Binder design against dTTP/UTP pyrophosphatase

The target is dTTP/UTP pyrophosphatase from Aquificota.

Target sequence: MLLMEVILASSSPRRRQILNLIGLKDFKVVPPKGREVKVRKPSDVRKNALLKGESVLKELPKAGKYLVIASDTAVFINGRFLGKPSSPQEAREMLKTLSGNWHTVYTSIGVFLKEGSRVRKKLILDRARVKFKKLSDGEMDWYISTGEPLDKAGAYGIQGYGAIFVEKIVGDYFTVMGMSPNKLYGLLVELLGEERVLKLLNG

Starting minibinder: VRIRRNDDDSVEYEDEIDGLKLKFRISGDDAITYEDNDDDDDDSEELRRRRRRAIKEMDDRLDEELEKRRKRRKRR

The predicted pose of the binder on its target:
């Protein structure tokens, strides 16, 4: 009986940190390949998590047992999604939009159990509401100068300098960070059963 | 396809196509769960197309419900 290999289908250091936090330490990182859709609707976030997981599954040998974990995160405000800023000026406009307002962070998590030619999968679309304090021009300029906004949807990250802007969260902090360990655990238990999941978390 | 709105304003969607079970539940601000059944490399392309269409219908209904809920909040 072959042992199950665990794969994180993500380049995100934060998602790697989340797995380590809960004791899931024996895994490989395989960056997802292929095309993501531009997020225009909440279901597109789930579609991207699915595409990321599937892109990694395609690279795996036909034989063997694999657990692939994938995720996608998007910021939603005023009826639209904010992507990654293309410039410091765009980052500033995104921060102005978020300033003093509530927004929603959607995170989809997909878990994929491959056993030979069969793949069982479970996905969730998770969400949290986030309130920003009112931002001054100086705060926005300072934050942009750190470089932190430039590779993040909505031009901010909660696990970093942007933490000072977050007044309140309704929901799970880790959802905003990029993957809820509570939700991941639930999906894993649905696929593997509690006993096997707890053994994975001891590694 | 079945869609049910419960007394607590939660919405459940269920569909089953050729053994594929699709489901979502929206309840307040809770996470939205999906149920999707097995894929197999041996599945026919026609079966894969039918699954893709069913998933798209589910996603369209999910997005409609979330938009309705967003609009209700704004009317306050």
């Amino acid at each position: 009986m072959l042992l199950m290999e665990v794969i994180l289908a993500s380049s995100s250091p934060r998602r790697r940190q989340i797995l380590n936090l809960i004791g899931l330490k024996d895994f490989k990182v395989v960056p997802p390949k292929g095309r993501e859709v531009k997020v225009r609707k909440p279901s597109d976030v789930r579609k991207n998590a699915l595409l990321k997981g599937e892109s990694v599954l395609k690279e795996l040998p036909k034989a063997g047992k694999y657990l692939v974990i994938a995720s996608d995160t998007a910021v939603f405000i005023n009826g639209r999604f904010l992507g990654k800023p293309s410039s410091p000026q765009e980052a500033r406009e995104m921060l102005k939009t978020l300033s003093g307002n509530w927004h929603t962070v959607y995170t989809s998590i997909g878990v994929f159990l491959k056993e030979g030619s069969r793949v069982r999968k479970k996905l969730i679309l998770d969400r949290a509401r986030v309130k920003f304090k009112k931002l001054s021009d100086g705060e926005m300029d300072w934050y942009i100068s750190t470089g932190e906004p430039l590779d993040k949807a909505g031009a901010y990250g909660i696990q970093g300098y942007g933490a000072i802007f977050v007044e309140k969260i309704v929901g799970d902090y880790f959802t905003v960070m990029g993957m809820s360990p509570n939700k991941l655990y639930g999906l894993l238990v649905e696929l593997l059963g509690e006993e096997r999941v707890l053994k994975l978390l001891n590694g | 396809v079945r869609i049910r709105r419960n007394d607590d304003d939660s919405v459940e969607y269920e569909d089953e196509i050729d053994g594929l079970k699709l489901k979502f539940r929206i309840s307040g601000d809770d996470a939205i769960t999906y149920e999707d059944n097995d894929d197999d490399d041996d599945d026919s392309e026609e079966l894969r197309r039918r699954r893709r269409r069913a998933i798209k219908e589910m996603d369209d209904r999910l997005d409609e419900e979330l938009e309705k809920r967003r609009k209700r909040r704004k009317r306050r």

All structures and outcomes here are computed predictions, and none is a measurement.

The first variant pairs D38L with D63K, and predicted binding deteriorates sharply. In the starting design, D38 on the binder's fourth strand forms salt bridges with target R118 and R120, while D63 on its helix rests against target K41 and hydrogen bonds to target S43. The variant has no reliable docked pose. Removing two acids from basic surroundings is a likely cause, though neither swap can be blamed alone.

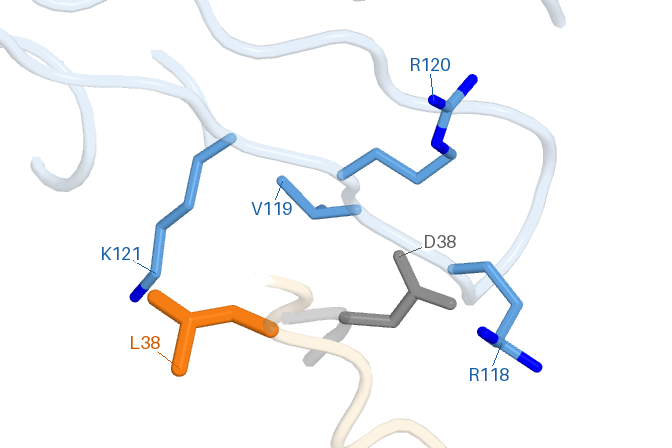
D38L laid onto the earlier pose near target R118, V119, R120 and K121, with the old side chain gray, the new one orange and target residues blue. In every panel, a dashed line is a polar contact in that particular model; the discussion ignores those that don't recur across predictions.

With D30G in place, the binder is expected to bind much worse. Position 30 keeps its backbone hydrogen bond to target R127, but farther along the strand binder D38 loses its salt bridge to target R120, and binder D39 its links to target V119 and K121. Glycine's flexibility may loosen the whole strand.

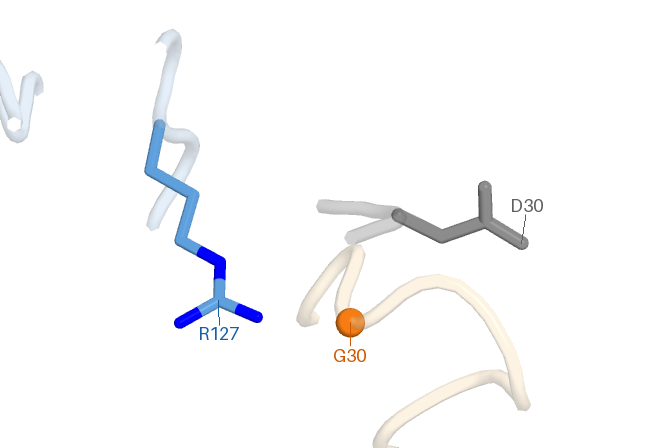
D30G beside target R127.

The predicted affinity of the Y34S and I55S variant comes out far behind the current lead, still the starting design. Binder Y34 lies against target R46, I124 and L125, while I55 on the binder's helix only grazes target R46. With two serines, the binder cannot be placed with confidence. The lost hydrophobic bulk could matter to the interface, the binder's own fold or both.

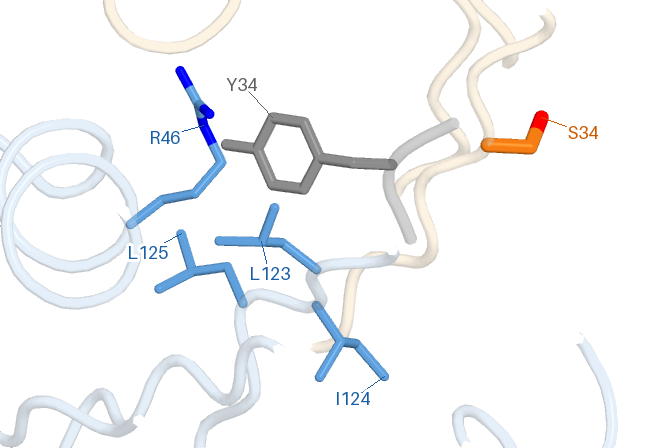
Y34S laid onto the earlier pose, with target R46, L123, I124 and L125.

The modelled effect of I26T is a large drop in target engagement. I26, on the binder's third strand, only brushes target R127. Threonine makes no lasting contact, and binder D40 loses its salt bridge to target R118. So slight a contact hardly explains the result; isoleucine may instead support the binder's fold.

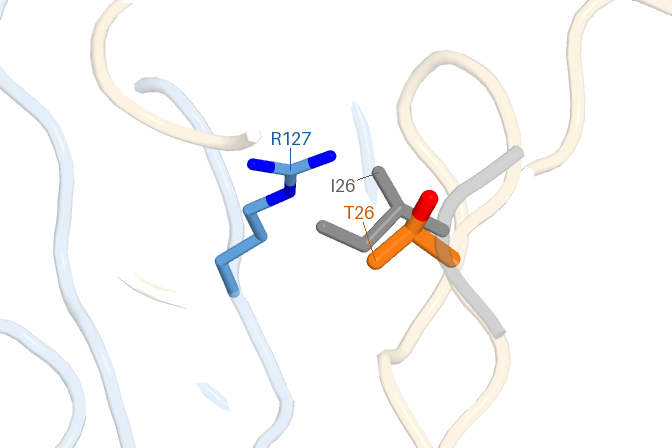
I26T beside target R127.

Applied to the current lead, D41L is about neutral for predicted binding and is not kept. In the binder loop after the fourth strand, D41 touches target S117 and shares a backbone hydrogen bond with it. Leucine keeps the touch without the bond, which suggests that the charge here matters little.

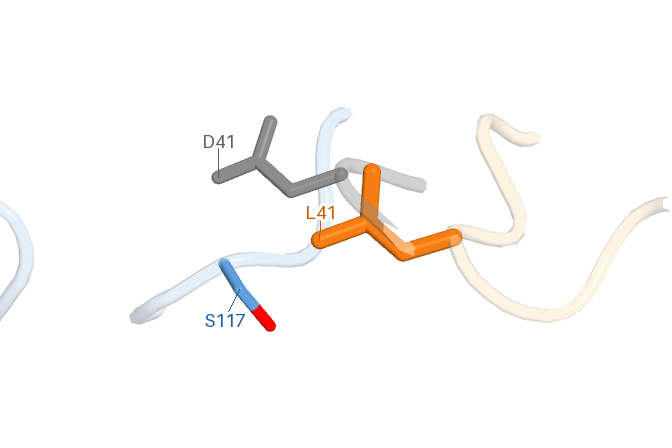
D41L beside target S117.

The takeaway for D41L with D63L is that predicted binding deteriorates badly, and no dependable pose emerges. Since D41L alone changes little, D63L is the likely cause. Binder D63 hydrogen bonds to both the side chain and backbone of target S43, which a leucine side chain cannot do.

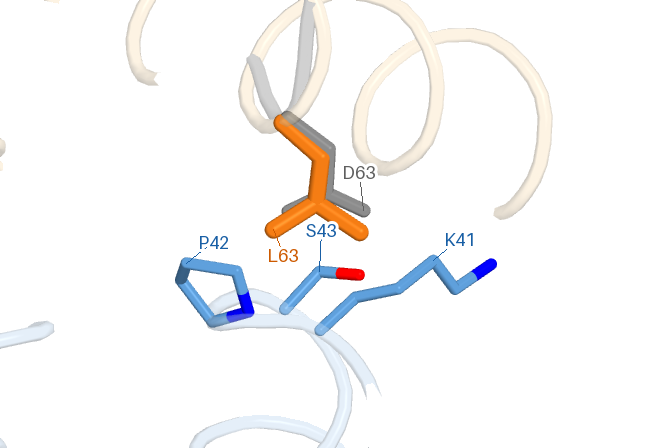
D63L laid onto the earlier pose, with target K41, P42 and S43.

With D59P in place, the binder is predicted to bind far worse. D59 on the binder's helix sits against target S43 and forms a salt bridge with target R46, whereas the variant's placement is uncertain. Proline removes the charge and probably distorts the helix, and either could account for the loss.

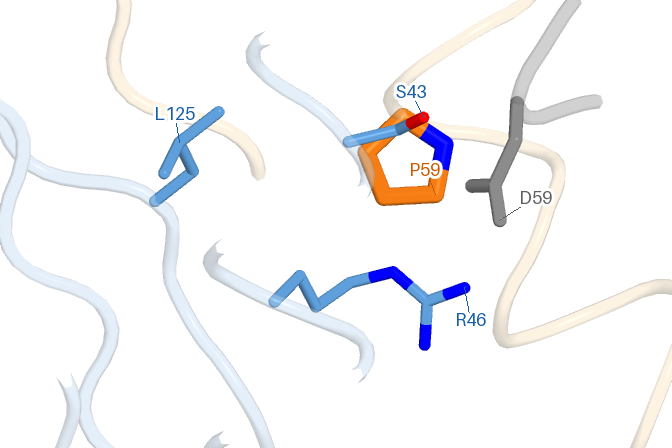
D59P laid onto the earlier pose, with target S43, R46 and L125.

The computed affinity of the D38E variant comes out ahead, making it the current lead. Aspartate forms salt bridges with target R118 and R120; glutamate keeps only the bridge to R118 but lies against both arginines. Elsewhere, binder I32 gains contact with target I124, binder T33 with target L125, and binder Y34 hydrogen bonds to target K122. The extra methylene may let the strand settle better while keeping an acid at this basic patch.

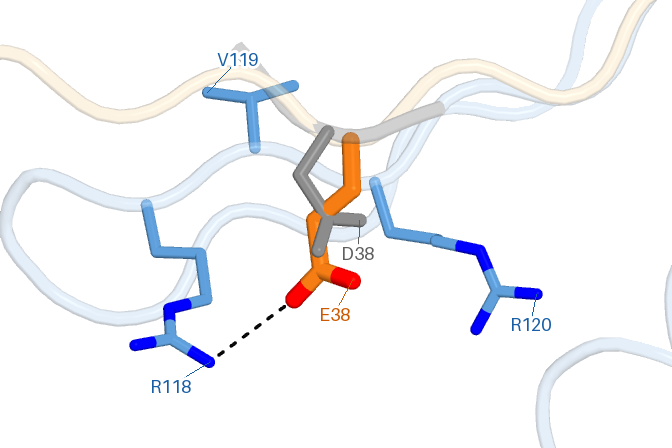
D38E with target R118, V119 and R120.

The effect of D41E on predicted engagement is about nil, and the swap is not carried forward. Either acid rests against target S117, again suggesting a tolerant loop position.

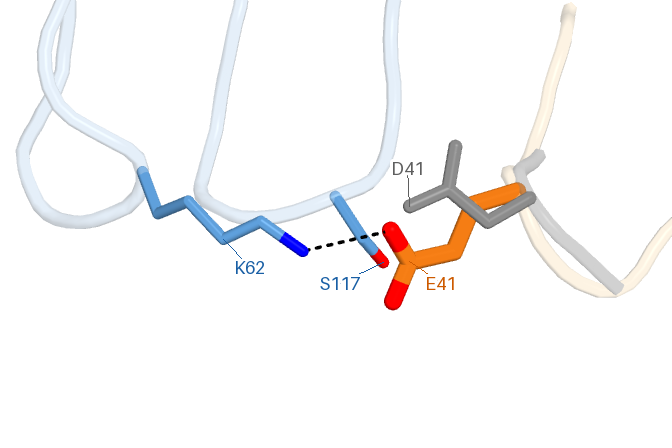
D41E with target K62 and S117.

Applied to the current lead, T33V favors predicted binding and is kept. By this stage T33, on the binder's fourth strand, pairs backbone to backbone with target L125, lies against it and makes a further hydrogen bond to its backbone. Valine gives up that extra bond and retains the rest. It has nearly the same shape, with a methyl replacing the hydroxyl, which probably suits the nonpolar leucine better.

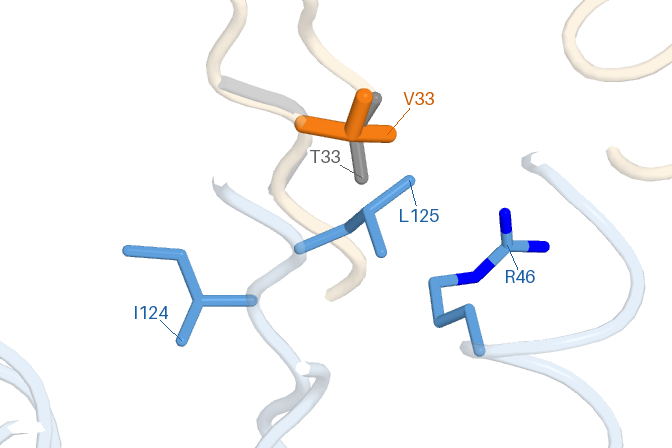
T33V with target R46, I124 and L125.

For Y34R together with D41L, the takeaway is that predicted binding improves, and both swaps join the current lead. Just before the change, binder Y34 leans on target L187. Arginine instead forms a salt bridge with target E190, hydrogen bonds to the backbone of target L123 and lies along target I124, despite the like charge of target K122 nearby. Binder L41 still touches target S117 and adds a backbone hydrogen bond to it. Binder E35 gains contact with target R46, while binder D36 loses a salt bridge to target R120. The earlier neutral result for D41L points to arginine as the main contributor, but Y34R is not tested alone.

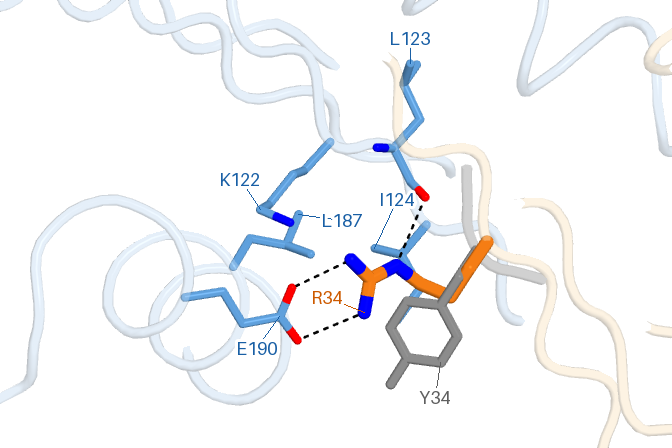
Y34R with target K122, L123, I124, L187 and E190.

With R34D in place, the binder is expected to bind much worse. The short aspartate only skims target L123 and I124, the salt bridge to target E190 disappears, and binder V33 loses its backbone pairing with target L125. The position seems to benefit from arginine's reach and positive charge.

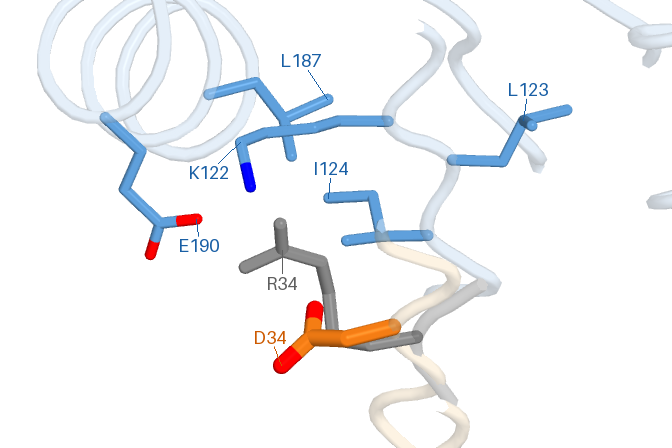
R34D with target K122, L123, I124, L187 and E190.

The modelled affinity of the V33I and R34D variant falls far behind the current lead. The pose shifts, with binder I33 pairing with target L123 instead of L125, and binder D34 forming a salt bridge with target K122 where arginine reached target E190. Binder D29 also moves from target R129 to R127. The strand appears to slip out of register, and new salt bridges do not make up for it. R34D is already damaging alone, so the effect of V33I remains unclear.

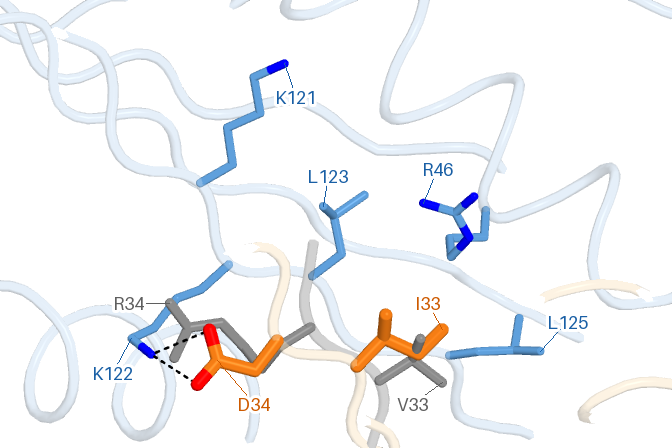
R34D and V33I, with the old binder laid onto the new pose, near target R46, K121, K122, L123 and L125.

The predicted effect of V33K is greatly reduced engagement. Valine pairs with and rests on target L125, whereas the lysine variant finds no convincing pose. A long, charged side chain probably fits poorly against that leucine and may be repelled by target R46.

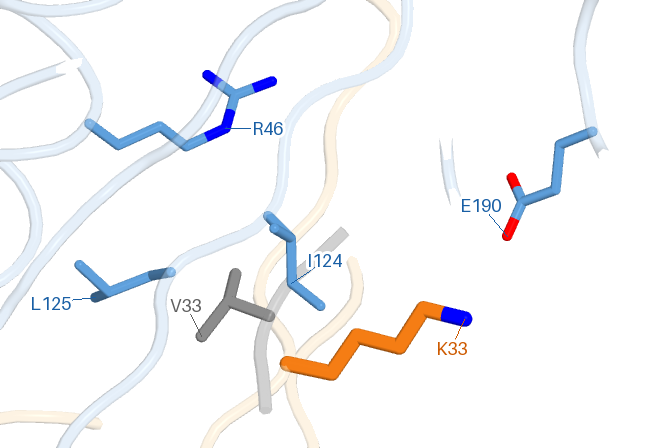
V33K with target R46, I124, L125 and E190.

Applied to the current lead, E38G strongly disfavors predicted binding. Binder E38 lies against target R120, but glycine scarcely reaches target V119 or R120. Binder R34 also loses its hydrogen bond to target L123, and binder E35 its packing against target R46. Glycine likely costs both side-chain contact and strand stiffness.

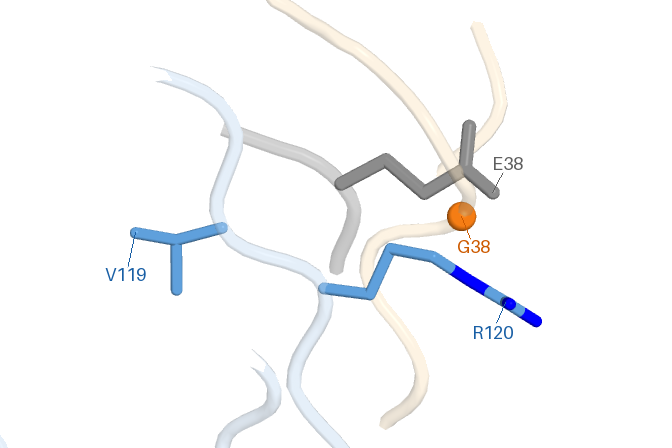
E38G with target V119 and R120.

The takeaway for L66K with R70H is a steep decline in predicted binding, with no trustworthy pose. On the binder's helix, L66 covers target P42, and R70 reaches target F76 and G79. Lysine puts a charge at a nonpolar contact and histidine shortens the reach, so either may be responsible.

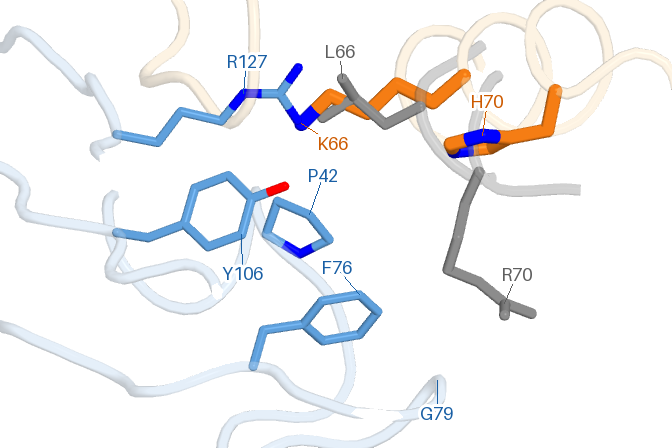
R70H and L66K laid onto the earlier pose, with target P42, F76, G79, Y106 and R127.

With I32Y in place, the binder is predicted to bind far worse. Binder I32 sits against target I124, and the tyrosine variant cannot be docked reliably. The larger ring may not fit where a branched, strand-favoring side chain does.

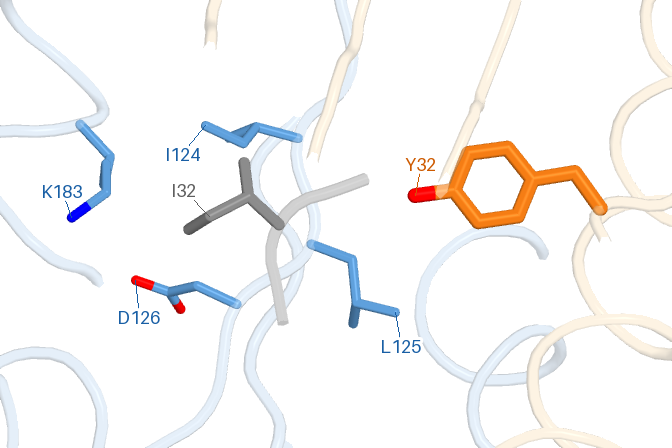
I32Y laid onto the earlier pose, with target I124, L125, D126 and K183.

The best design overall carries T33V, Y34R, D38E and D41L. It is predicted to bind far better than the start, and its interface is modelled with confidence.

Final sequence: VRIRRNDDDSVEYEDEIDGLKLKFRISGDDAIVREDNEDDLDDSEELRRRRRRAIKEMDDRLDEELEKRRKRRKRR

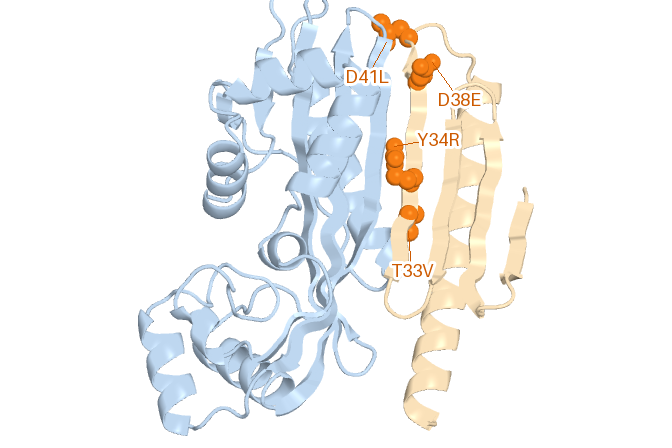
The whole final complex, with the target pale blue, the binder pale orange and side chains that differ from the start as orange spheres.

Against this target, the predictions favor a binder strand that pairs backbone to backbone along target S117 to R127. They prefer branched nonpolar residues at binder 32 and 33, against target I124 and L125, and arginine at binder 34, reaching target E190. Acids at binder 35, 36 and 38 to 40 meet the target's arginines and lysines, with glutamate preferred at 38, while binder 41 accepts an acid or leucine. On the binder's helix, the favored design keeps D59 and D63 against target R46 and S43, and L66 and R70 against target P42 and F76.

The predictions disfavor glycine in the pairing strand, tyrosine at binder 32, lysine at 33, aspartate at 34, proline at 59 and loss of the acid at 63. They also favor keeping binder I26, even though it contributes little direct contact.